Biochemist: The target is an OB domain-containing protein from Methanococcales, possibly just one domain of it. Its sequence is: MRIPAKKIPINEITSGEFVETEGQWESNYIVTKTSKQVSRVAIYGIIVSKYTNTAKEFCSVTVEDLTGDIRVSGFKGMAKKLETFKKGDVVLVVGRLRKDLKENIYVFPEIVREVEADEFFLNVFENY

The binder is an antibody Fv, numbered sequentially along each chain, and it starts as: VH: QVQLQESGPGLVKPSETLSLTCTVSGFSITGYNWHWVRQAPGKGLEWLGVIDLYGKPTYNTPFTSRLTISVDTSKNQFSLKLSSVTAADTAVYYCARDRHGYFDHWGQGTLVTVSS VL: EIVLTQSPDFQSVTPKEKVTITCRASQSVKLLLHWYQQKPDQSPKLLIKHAIVLDSGIPSRFSGSGSGTDFTLTINSLEAEDAATYYCQQTVSDIITFGQGTKLEIK

Modelled complex:
Amino acid sequence: MRIPAKKIPINEITSGEFVETEGQWESNYIVTKTSKQVSRVAIYGIIVSKYTNTAKEFCSVTVEDLTGDIRVSGFKGMAKKLETFKKGDVVLVVGRLRKDLKENIYVFPEIVREVEADEFFLNVFENY
Amino acid sequence: QVQLQESGPGLVKPSETLSLTCTVSGFSITGYNWHWVRQAPGKGLEWLGVIDLYGKPTYNTPFTSRLTISVDTSKNQFSLKLSSVTAADTAVYYCARDRHGYFDHWGQGTLVTVSS
Amino acid sequence: EIVLTQSPDFQSVTPKEKVTITCRASQSVKLLLHWYQQKPDQSPKLLIKHAIVLDSGIPSRFSGSGSGTDFTLTINSLEAEDAATYYCQQTVSDIITFGQGTKLEIK
């Protein structure tokens, strides 16, 4: 059963405590400052940078909302998808939380799609 | 509190290399993009270039042959070298921090005069 | 290169008046347009990020609007301390550019 994605400000993700799970059927999650457990997120943001390593079939974009920023990183097919986006694109990102080798939290995306600026501001102002 | 401070010679002779260092205090240099911007007396802001959080530099077109930006993470510093300077390079030089697509912190600026 | 053209270049203004400064981009910069204030002999200071978002600690009399190519900075009730030069900046391109600046002076 797929866990519902939580629409959440980036600063609640990045200020949360990351918890790795060992269970076969359990996802990694963060514990927010408000004690919520979140493993899948939906974020609206503006792409402010992009990094591509073609040799490793890797792409990462940095998405910024009004509260903070987070990397959205993928390999292979998802890297090719991320490469189609450019700085200034406004996006909805749905994905799972992971931690990189430097202990930074990032999003492993399932869905990345461009949205209009009005949709971004509507969703940010409704929930902030 | 994050502070950025430019340092280097205030006077450089024509045809020589202008060399500046930006020292970052109160925060680690890693994880950010670091910019150089200059402003000739009485003029507007001119972006020179950046070194990104992956260590990749990008230079404004007129400066691609003369400008080098580098980072020294062990000293928490980044630097600018501008070769073959002329009087047109006389300006206040600023360093600036970026991660979110805007410059949220600026140094105080240092005047560099190019004169014989 | 994305050229940012501000208007006006200079404006002499009276305290408590509404001031409007425009920035026009030669091609779309989407929302990656930012505004800075520079007082005499000081470093630039970030005012507005992503076209409309006030930076922390910036007075509410400042506001930004626009997207794409046409942007506006508004000061709703000018204070004497707002005498400064204002710059727009785009960061959508890998080559960052600033507008030429708008200088506001108090009458």
């Amino acid at each position: 059963m797929r866990i519902p994605a939580k629409k959440i400000p980036i600063n609640e993700i990045t200020s949360g405590e990351f918890v790795e799970t060992e269970g076969q059927w359990e996802s990694n999650y963060i514990v927010t400052k408000t004690s919520k457990q979140v493993s899948r997120v939906a974020i609206y943001g503006i792409i402010v940078s992009k990094y591509t390593n073609t040799a490793k079939e890797f792409c990462s974009v940095t998405v910024e909302d009004l509260t903070g920023d987070i990397r959205v990183s993928g390999f292979k097919g998802m890297a090719k998808k991320l490469e189609t986006f450019k700085k200034g694109d406004v996006v909805l990102v749905v994905g799972r939380l992971r931690k990189d080798l430097k202990e930074n939290i990032y999003v492993f995306p399932e869905i990345v799609r461009e949205v209009e600026a009005d949709e971004f501001f509507l969703n940010v102002f409704e929930n902030y | 509190q994050v502070q950025l401070q430019e340092s280097g010679p205030g006077l450089v002779k024509p045809s020589e290399t202008l060399s500046l260092t930006c020292t970052v205090s109160g925060f680690s240099i890693t994880g950010y993009n670091w910019h150089w911007v200059r402003q000739a007396p009485g003029k507007g802001l001119e972006w020179l270039g950046v070194i990104d959080l992956y260590g990749k530099p990008t230079y404004n077109t007129p400066f691609t042959s003369r400008l080098t930006i580098s980072v020294d993470t062990s000293k928490n510093q980044f630097s600018l070298k501008l070769s073959s300077v002329t009087a047109a390079d006389t300006a206040v030089y600023y360093c600036a921090r970026d991660r979110h697509g805007y410059f949220d912190h600026w140094g105080q600026g240092t005047l560099v005069t190019v004169s014989s | 290169e994305i050229v940012l053209t501000q208007s006006p270049d200079f404006q002499s203004v009276t305290p408590k008046e509404k001031v409007t400064i425009t920035c026009r981009a030669s091609q779309s910069v989407k929302l990656l347009l930012h505004w800075y204030q520079q007082k005499p002999d000081q470093s630039p200071k970030l005012l507005i990020k992503h076209a409309i978002v006030l930076d922390s600690g910036i007075p509410s009399r400042f506001s930004g609007s626009g997207s794409g190519t046409d942007f506006t900075l508004t000061i709703n009730s000018l204070e004497a301390e707002d005498a400064a030069t204002y710059y727009c900046q785009q960061t959508v391109s890998d080559i960052i550019t600033f507008g030429q600046g708008t200088k506001l002076e108090i009458k």

What is the site like?

Structural biologist: The target offers a hydrophobic patch, with Ile46 on a strand, Leu66 in a loop, and the helical Ala117, Phe121 and Phe125. Its charged residues include Glu64, Asp69, Asp89 and Lys87. Every structure and binding outcome here is a prediction, with no experimental measurement behind it.

Biochemist: The first round changes VH His100 to Lys and VL Val92 to Tyr. The histidine contacts target Glu64 and hydrogen-bonds to Asp69, while the valine grazes target Lys87. Better, worse or a tie?

Structural biologist: A predicted tie, so the start remains the running best. Lys100 lies against target Glu64 and Gly68 without the hydrogen bond, and Tyr92 rests on target Lys87. A loss and a gain may cancel, or both edits may be neutral.

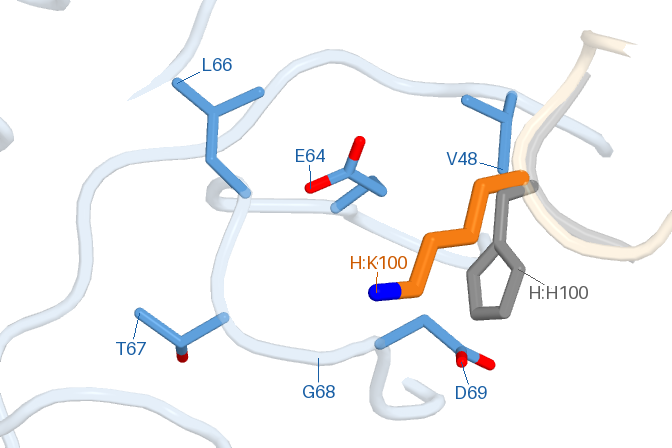
VH His100 to Lys, with the old side chain gray, the new one orange, and target residues including Glu64, Gly68 and Asp69 blue. These views use one predicted model apiece and draw its polar contacts as dashes; some don't hold up in repeat predictions, and the text doesn't count them.

Biochemist: Next come VL Lys30 to Tyr and VL Thr91 to Tyr. The lysine touches target Gly88 and forms a salt bridge with Asp89; the threonine skims target Lys87. Is this variant at least as good as the running best?

Structural biologist: No, it is predicted to fall far short. No reliable pose emerges, so the new contacts are unknown. Losing the salt bridge is a plausible cause, but this round cannot separate the edits.

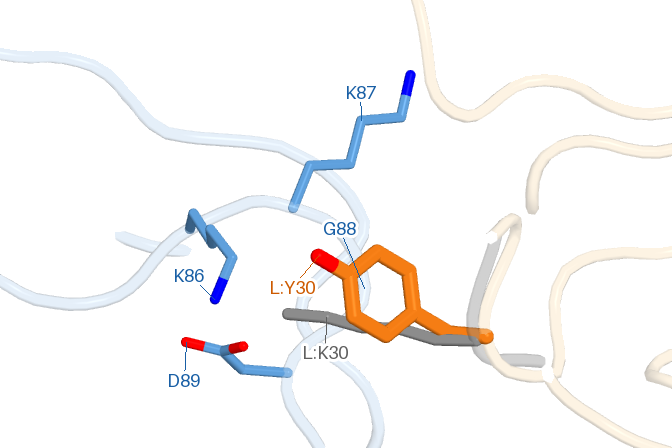
VL Lys30 to Tyr, beside target Lys87, Gly88 and Asp89.

Biochemist: VL Ile52, in CDR-L2, leans on target Phe121. Should Ile52 to Leu be avoided?

Structural biologist: Not necessarily; it is modelled as neutral, and isoleucine stays. Leucine meets the same ring, which suggests that either hydrophobic shape serves.

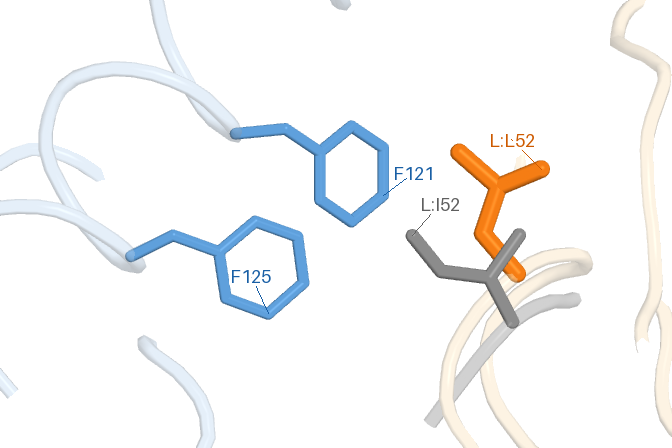
VL Ile52 to Leu, with target Phe121 and Phe125.

Biochemist: VL Leu32 sits against target Lys87 and Gly88, and VL Val53 against target Leu66. After Leu32 to Phe and Val53 to Lys, does the antibody bind more or less avidly?

Structural biologist: Far less avidly, the prediction says, and it gives no dependable pose. The ring may crowd the interface, the lysine may bring charge into the hydrophobic patch, or both.

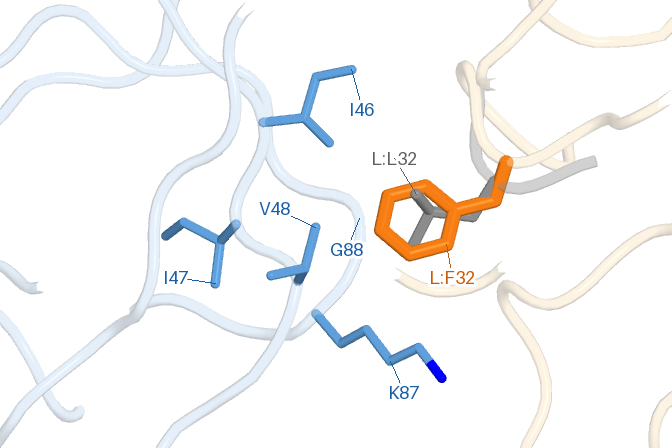
VL Leu32 to Phe, near target Ile46, Lys87 and Gly88.

Biochemist: Staying with that valine on target Leu66, what does VL Val53 to Met do to binding?

Structural biologist: Nothing notable; computed binding holds steady, so valine remains. Methionine keeps target Leu66 and reaches Phe121 and Phe125, while VL His50 also meets target Leu66. The patch seems to accommodate a longer hydrophobic chain without rewarding it.

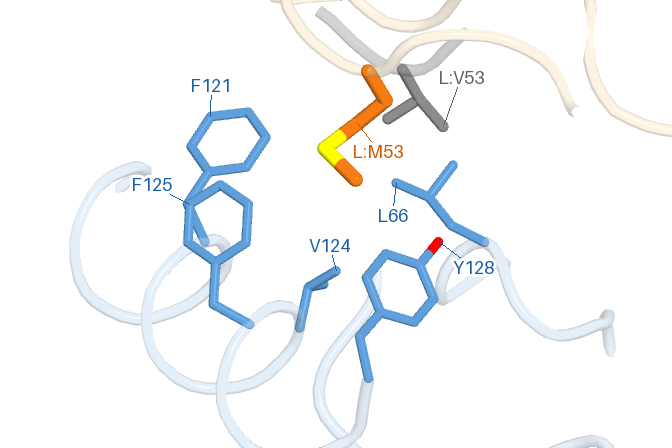
VL Val53 to Met, with target Leu66, Phe121 and Phe125.

Biochemist: VH Arg99, in CDR-H3, makes a salt bridge with target Asp69. Would you call Arg99 to His better, worse or a tie?

Structural biologist: A tie in the predictions, and arginine is kept. Histidine hydrogen-bonds to the same aspartate, so a polar partner may be enough there.

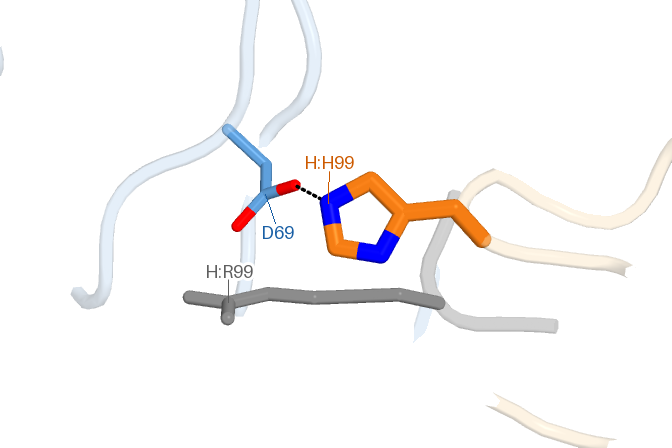
VH Arg99 to His, beside target Asp69.

Biochemist: VL His50 touches target Ile46 and hydrogen-bonds to Glu64. I need something at least equal to the running best. Does His50 to Lys clear that bar?

Structural biologist: Yes, it is expected to match it, though it does not replace it. Lysine contacts target Ile46 and Leu66 and forms a salt bridge with Glu64. Its hydrocarbon stem and charged tip probably cover both of histidine's roles.

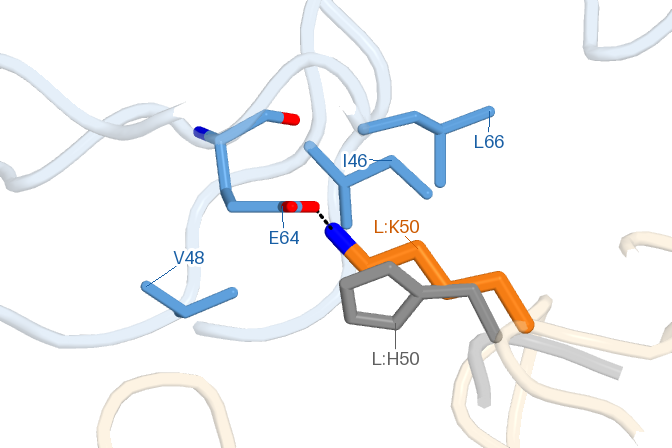
VL His50 to Lys, among target Ile46, Glu64 and Leu66.

Biochemist: Back to VL Leu32, against target Lys87 and Gly88. Is Leu32 to Tyr, alone, an edit to avoid?

Structural biologist: Yes, predicted binding drops sharply, with no trustworthy placement of the antibody. Packing against glycine means lying close to the target's backbone, so I suspect there is too little room for a ring. That would also fit the phenylalanine variant.

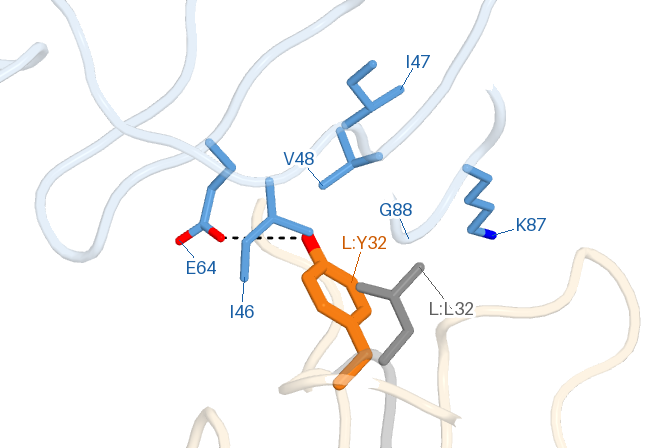
VL Leu32 to Tyr, with target Ile46, Glu64, Lys87 and Gly88.

Biochemist: VH Asp52, in CDR-H2, has no consistent contact with the target. Is binding more or less avid after Asp52 to Asn?

Structural biologist: More avid, as modelled, and this becomes the running best. Asparagine makes no consistent contact either, so contacts do not explain the gain. Removing a negative charge might help against a site with several acidic residues.

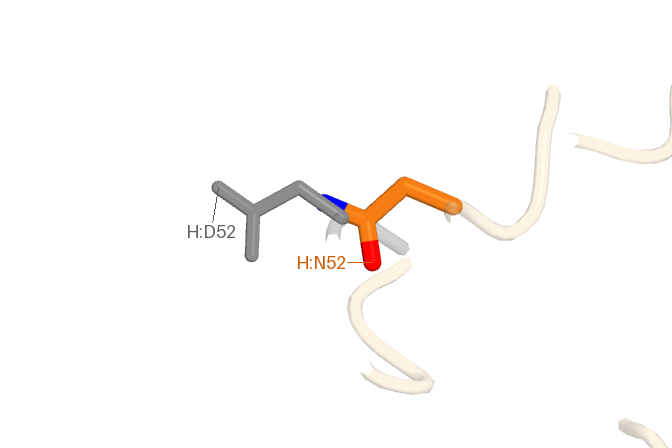
VH Asp52 to Asn, with no target residue close enough to draw.

Biochemist: In that design, VL Leu31 nestles against target Ile46, Ala117 and Phe121. What does Leu31 to Trp do?

Structural biologist: It greatly weakens predicted binding and leaves the pose uncertain. Tryptophan is hydrophobic too, but its rigid double ring is probably too large for the space leucine occupies.

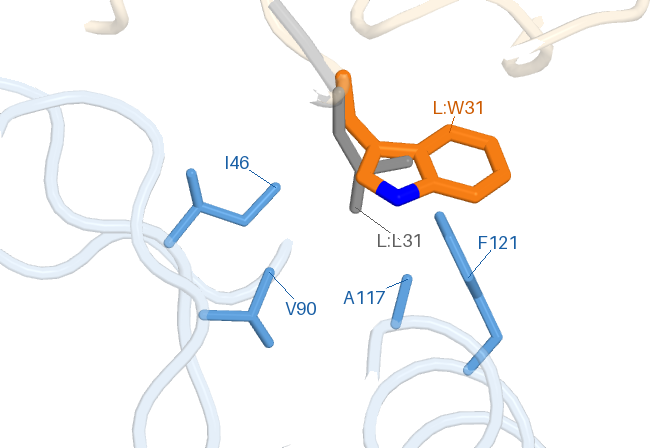
VL Leu31 to Trp, with target Ile46, Val90, Ala117 and Phe121.

Biochemist: VL Val92 and Ser93, in CDR-L3, only brush target Lys87. How do you tag Val92 to Tyr with Ser93 to Tyr: better, worse or tie?

Structural biologist: Worse, by a large computed margin. Tyr92 lies on target Lys87 and Gly88, Tyr93 finds no lasting partner, and VL Asp94 loses its salt bridge to target Lys87. That loss may be the cost. Tyr92 appears in an earlier tie, which casts suspicion on Tyr93 or the adjacent rings together, without isolating either.

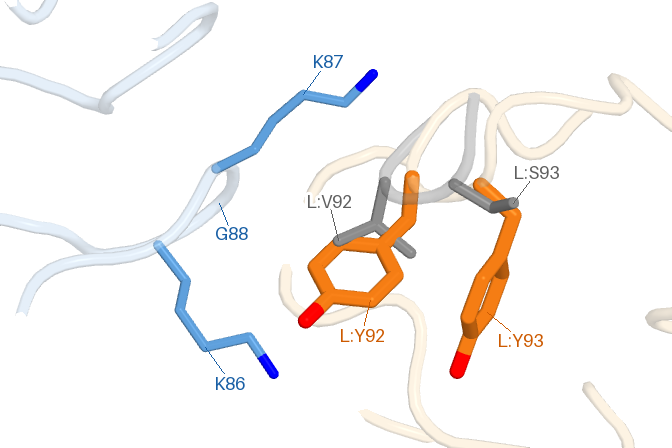
VL Val92 to Tyr and VL Ser93 to Tyr, near target Lys86, Lys87 and Gly88.

Biochemist: Take that same serine at the fringe of target Lys87. Does VL Ser93 to Gln measure up to the running best?

Structural biologist: Yes, it is a predicted match, and serine stays. Glutamine makes just as glancing a contact, so this side chain probably contributes little.

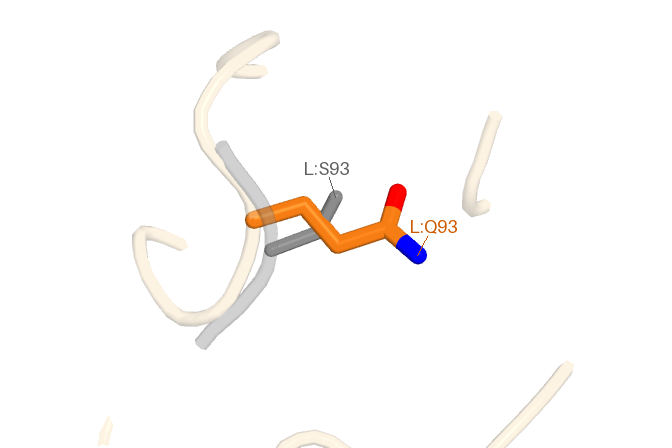
VL Ser93 to Gln, with no target residue within drawing range.

Biochemist: VL Lys30 now hydrogen-bonds to the backbone of target Lys87, besides touching Gly88 and pairing with Asp89. Should Lys30 to Tyr by itself be avoided?

Structural biologist: Yes, modelled binding falls steeply, and no convincing pose appears. This edit is therefore damaging even without VL Thr91 to Tyr. The likely reason is that tyrosine cannot supply the positive charge that suits target Asp89.

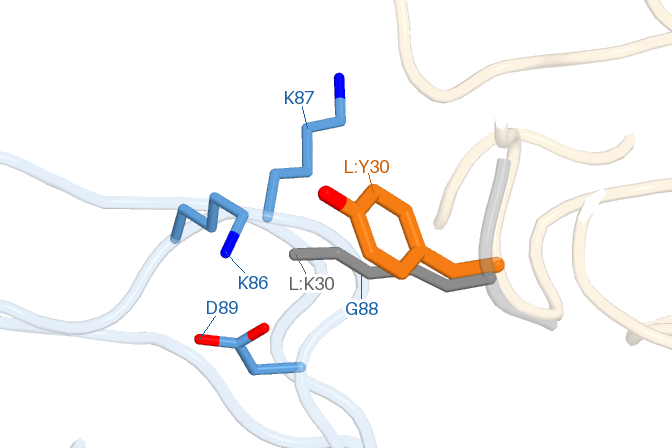
VL Lys30 to Tyr, alongside target Lys86, Lys87, Gly88 and Asp89.

Biochemist: VH His100 lies against target Glu64 and Asp69, hydrogen-bonding to the latter. After His100 to Arg, does the antibody hold on more or less avidly?

Structural biologist: More avidly, by prediction, so the edit joins VH Asn52 in the running best. Arginine contacts target Glu64, Gly68 and Asp69, with a salt bridge to Glu64 and a hydrogen bond to the Leu66 backbone. Packing is also gained between VH Tyr54 and target Tyr51, VH Arg99 and target Asp69, and VL Leu32 and target Ile46, while VL Leu31 leaves target Ala117.

Arginine's broad, charged tip can donate several hydrogen bonds, which probably suits this acidic stretch. The lysine variant only ties, so charge alone may not suffice, although its second edit clouds the comparison.

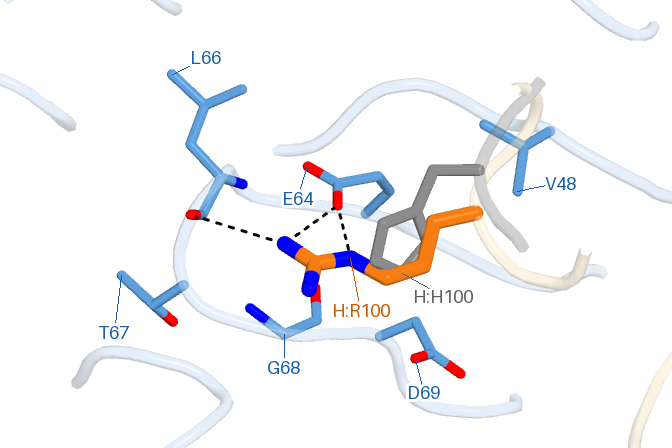
VH His100 to Arg, with target Glu64, Leu66, Gly68 and Asp69.

Biochemist: VL Ala51 makes no stable contact with the target. What does Ala51 to Ile do to binding?

Structural biologist: Predicted binding stays about level, and alanine is retained. Isoleucine also lacks a stable contact. VL Leu31 picks up target Val90 and Ala117, while VH Arg100 moves its salt bridge from target Glu64 to Asp69 and loses its backbone hydrogen bond. These shifts may balance out.

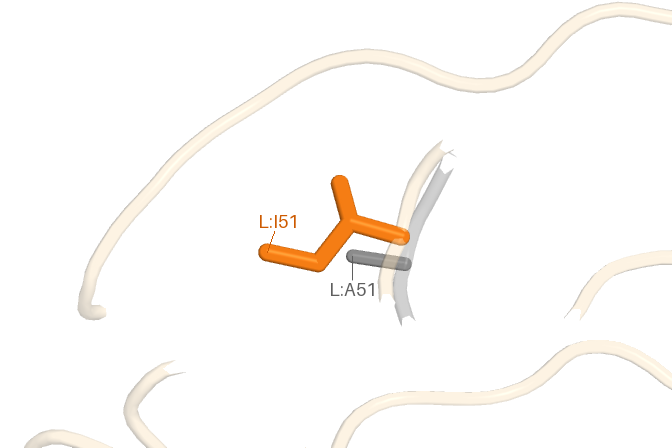
VL Ala51 to Ile, with no target residue near enough to show.

Biochemist: Neither VH Pro57 nor VL Leu33 steadily touches the target. Is Pro57 to Lys with Leu33 to Phe better, worse or a tie?

Structural biologist: Better in the predictions, and both enter the running best. Neither new residue holds a target contact. Elsewhere, VH Tyr54 reaches target Arg71, VH Arg100 gains a salt bridge to target Asp69, and VL Leu31 regains target Ala117. Hydrogen bonds are lost from VH Arg100 to target Leu66, and from VL Lys30 and the VL Ser93 backbone to target Lys87. The loops may settle differently, but the contacts give no clear explanation, and neither edit can take sole credit.

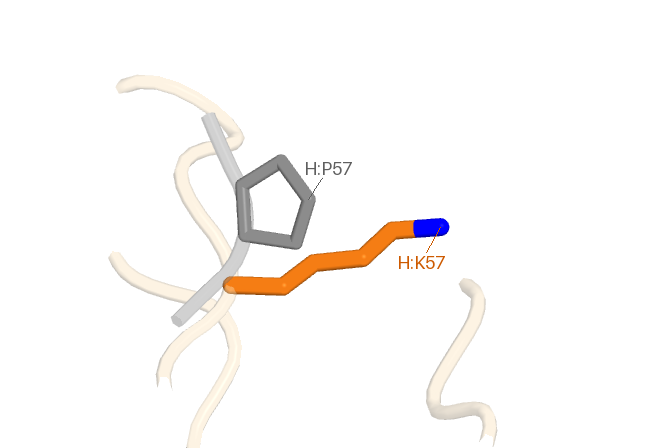
VH Pro57 to Lys, with no target residue close enough to appear.

Biochemist: On this background, VL Lys30 still touches target Gly88 and pairs with Asp89. Does Lys30 to Tyr at least equal the running best?

Structural biologist: No, it is computed to fall short, so lysine stays. Tyrosine rests on target Lys86 and Gly88 without the salt bridge. VH Tyr54 loses target Arg71, and VH Arg100 trades its bridge to target Asp69 for the hydrogen bond to the Leu66 backbone. Ring packing apparently cannot make up for the charge pair.

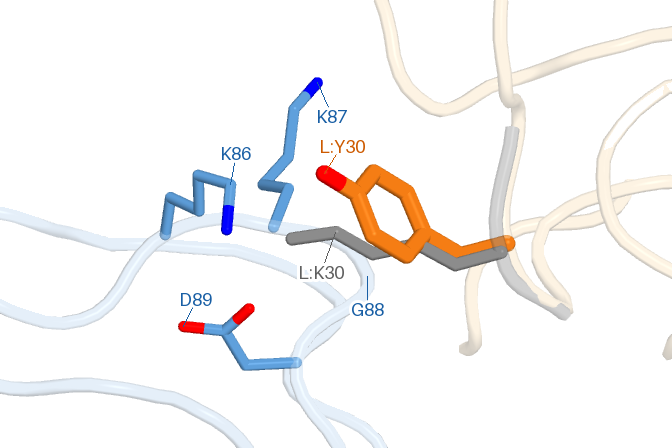
VL Lys30 to Tyr, shown with target Lys86, Gly88 and Asp89.

Biochemist: Which design ranks highest overall?

Structural biologist: The one carrying VH Asp52 to Asn, VH Pro57 to Lys, VH His100 to Arg and VL Leu33 to Phe. It is predicted to bind far better than the start, with a confidently modelled interface. Its sequence is: VH: QVQLQESGPGLVKPSETLSLTCTVSGFSITGYNWHWVRQAPGKGLEWLGVINLYGKKTYNTPFTSRLTISVDTSKNQFSLKLSSVTAADTAVYYCARDRRGYFDHWGQGTLVTVSS VL: EIVLTQSPDFQSVTPKEKVTITCRASQSVKLLFHWYQQKPDQSPKLLIKHAIVLDSGIPSRFSGSGSGTDFTLTINSLEAEDAATYYCQQTVSDIITFGQGTKLEIK

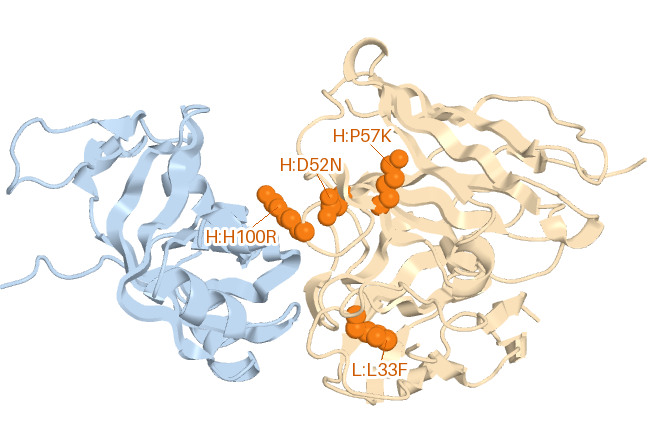
The whole final complex, with the target pale blue, the binder pale orange, and side chains that differ from the start as orange spheres.

Biochemist: So what does this target want from a binder?

Structural biologist: The predictions favor complementary charges around a modestly sized hydrophobic contact. That means VL Lys30 for target Asp89, VL Asp94 for target Lys87, and VH Arg100 for target Glu64 and Asp69. Hydrogen-bond donors seem sufficient at two further positions: arginine or histidine at VH 99, and histidine or lysine at VL 50.

For packing, they favor leucines at VL 31 and 32 against target Ile46 and its surroundings, and nonaromatic hydrophobic residues at VL 52 and 53 against target Phe121 and Leu66. VH Tyr54 covers target Tyr51 and Arg71, though no round varies it. Away from direct contact, they favor VH Asn52, and VH Lys57 together with VL Phe33.

They argue against large rings at VL 31 or 32, tyrosine in place of VL Lys30, and paired tyrosines at VL 92 and 93.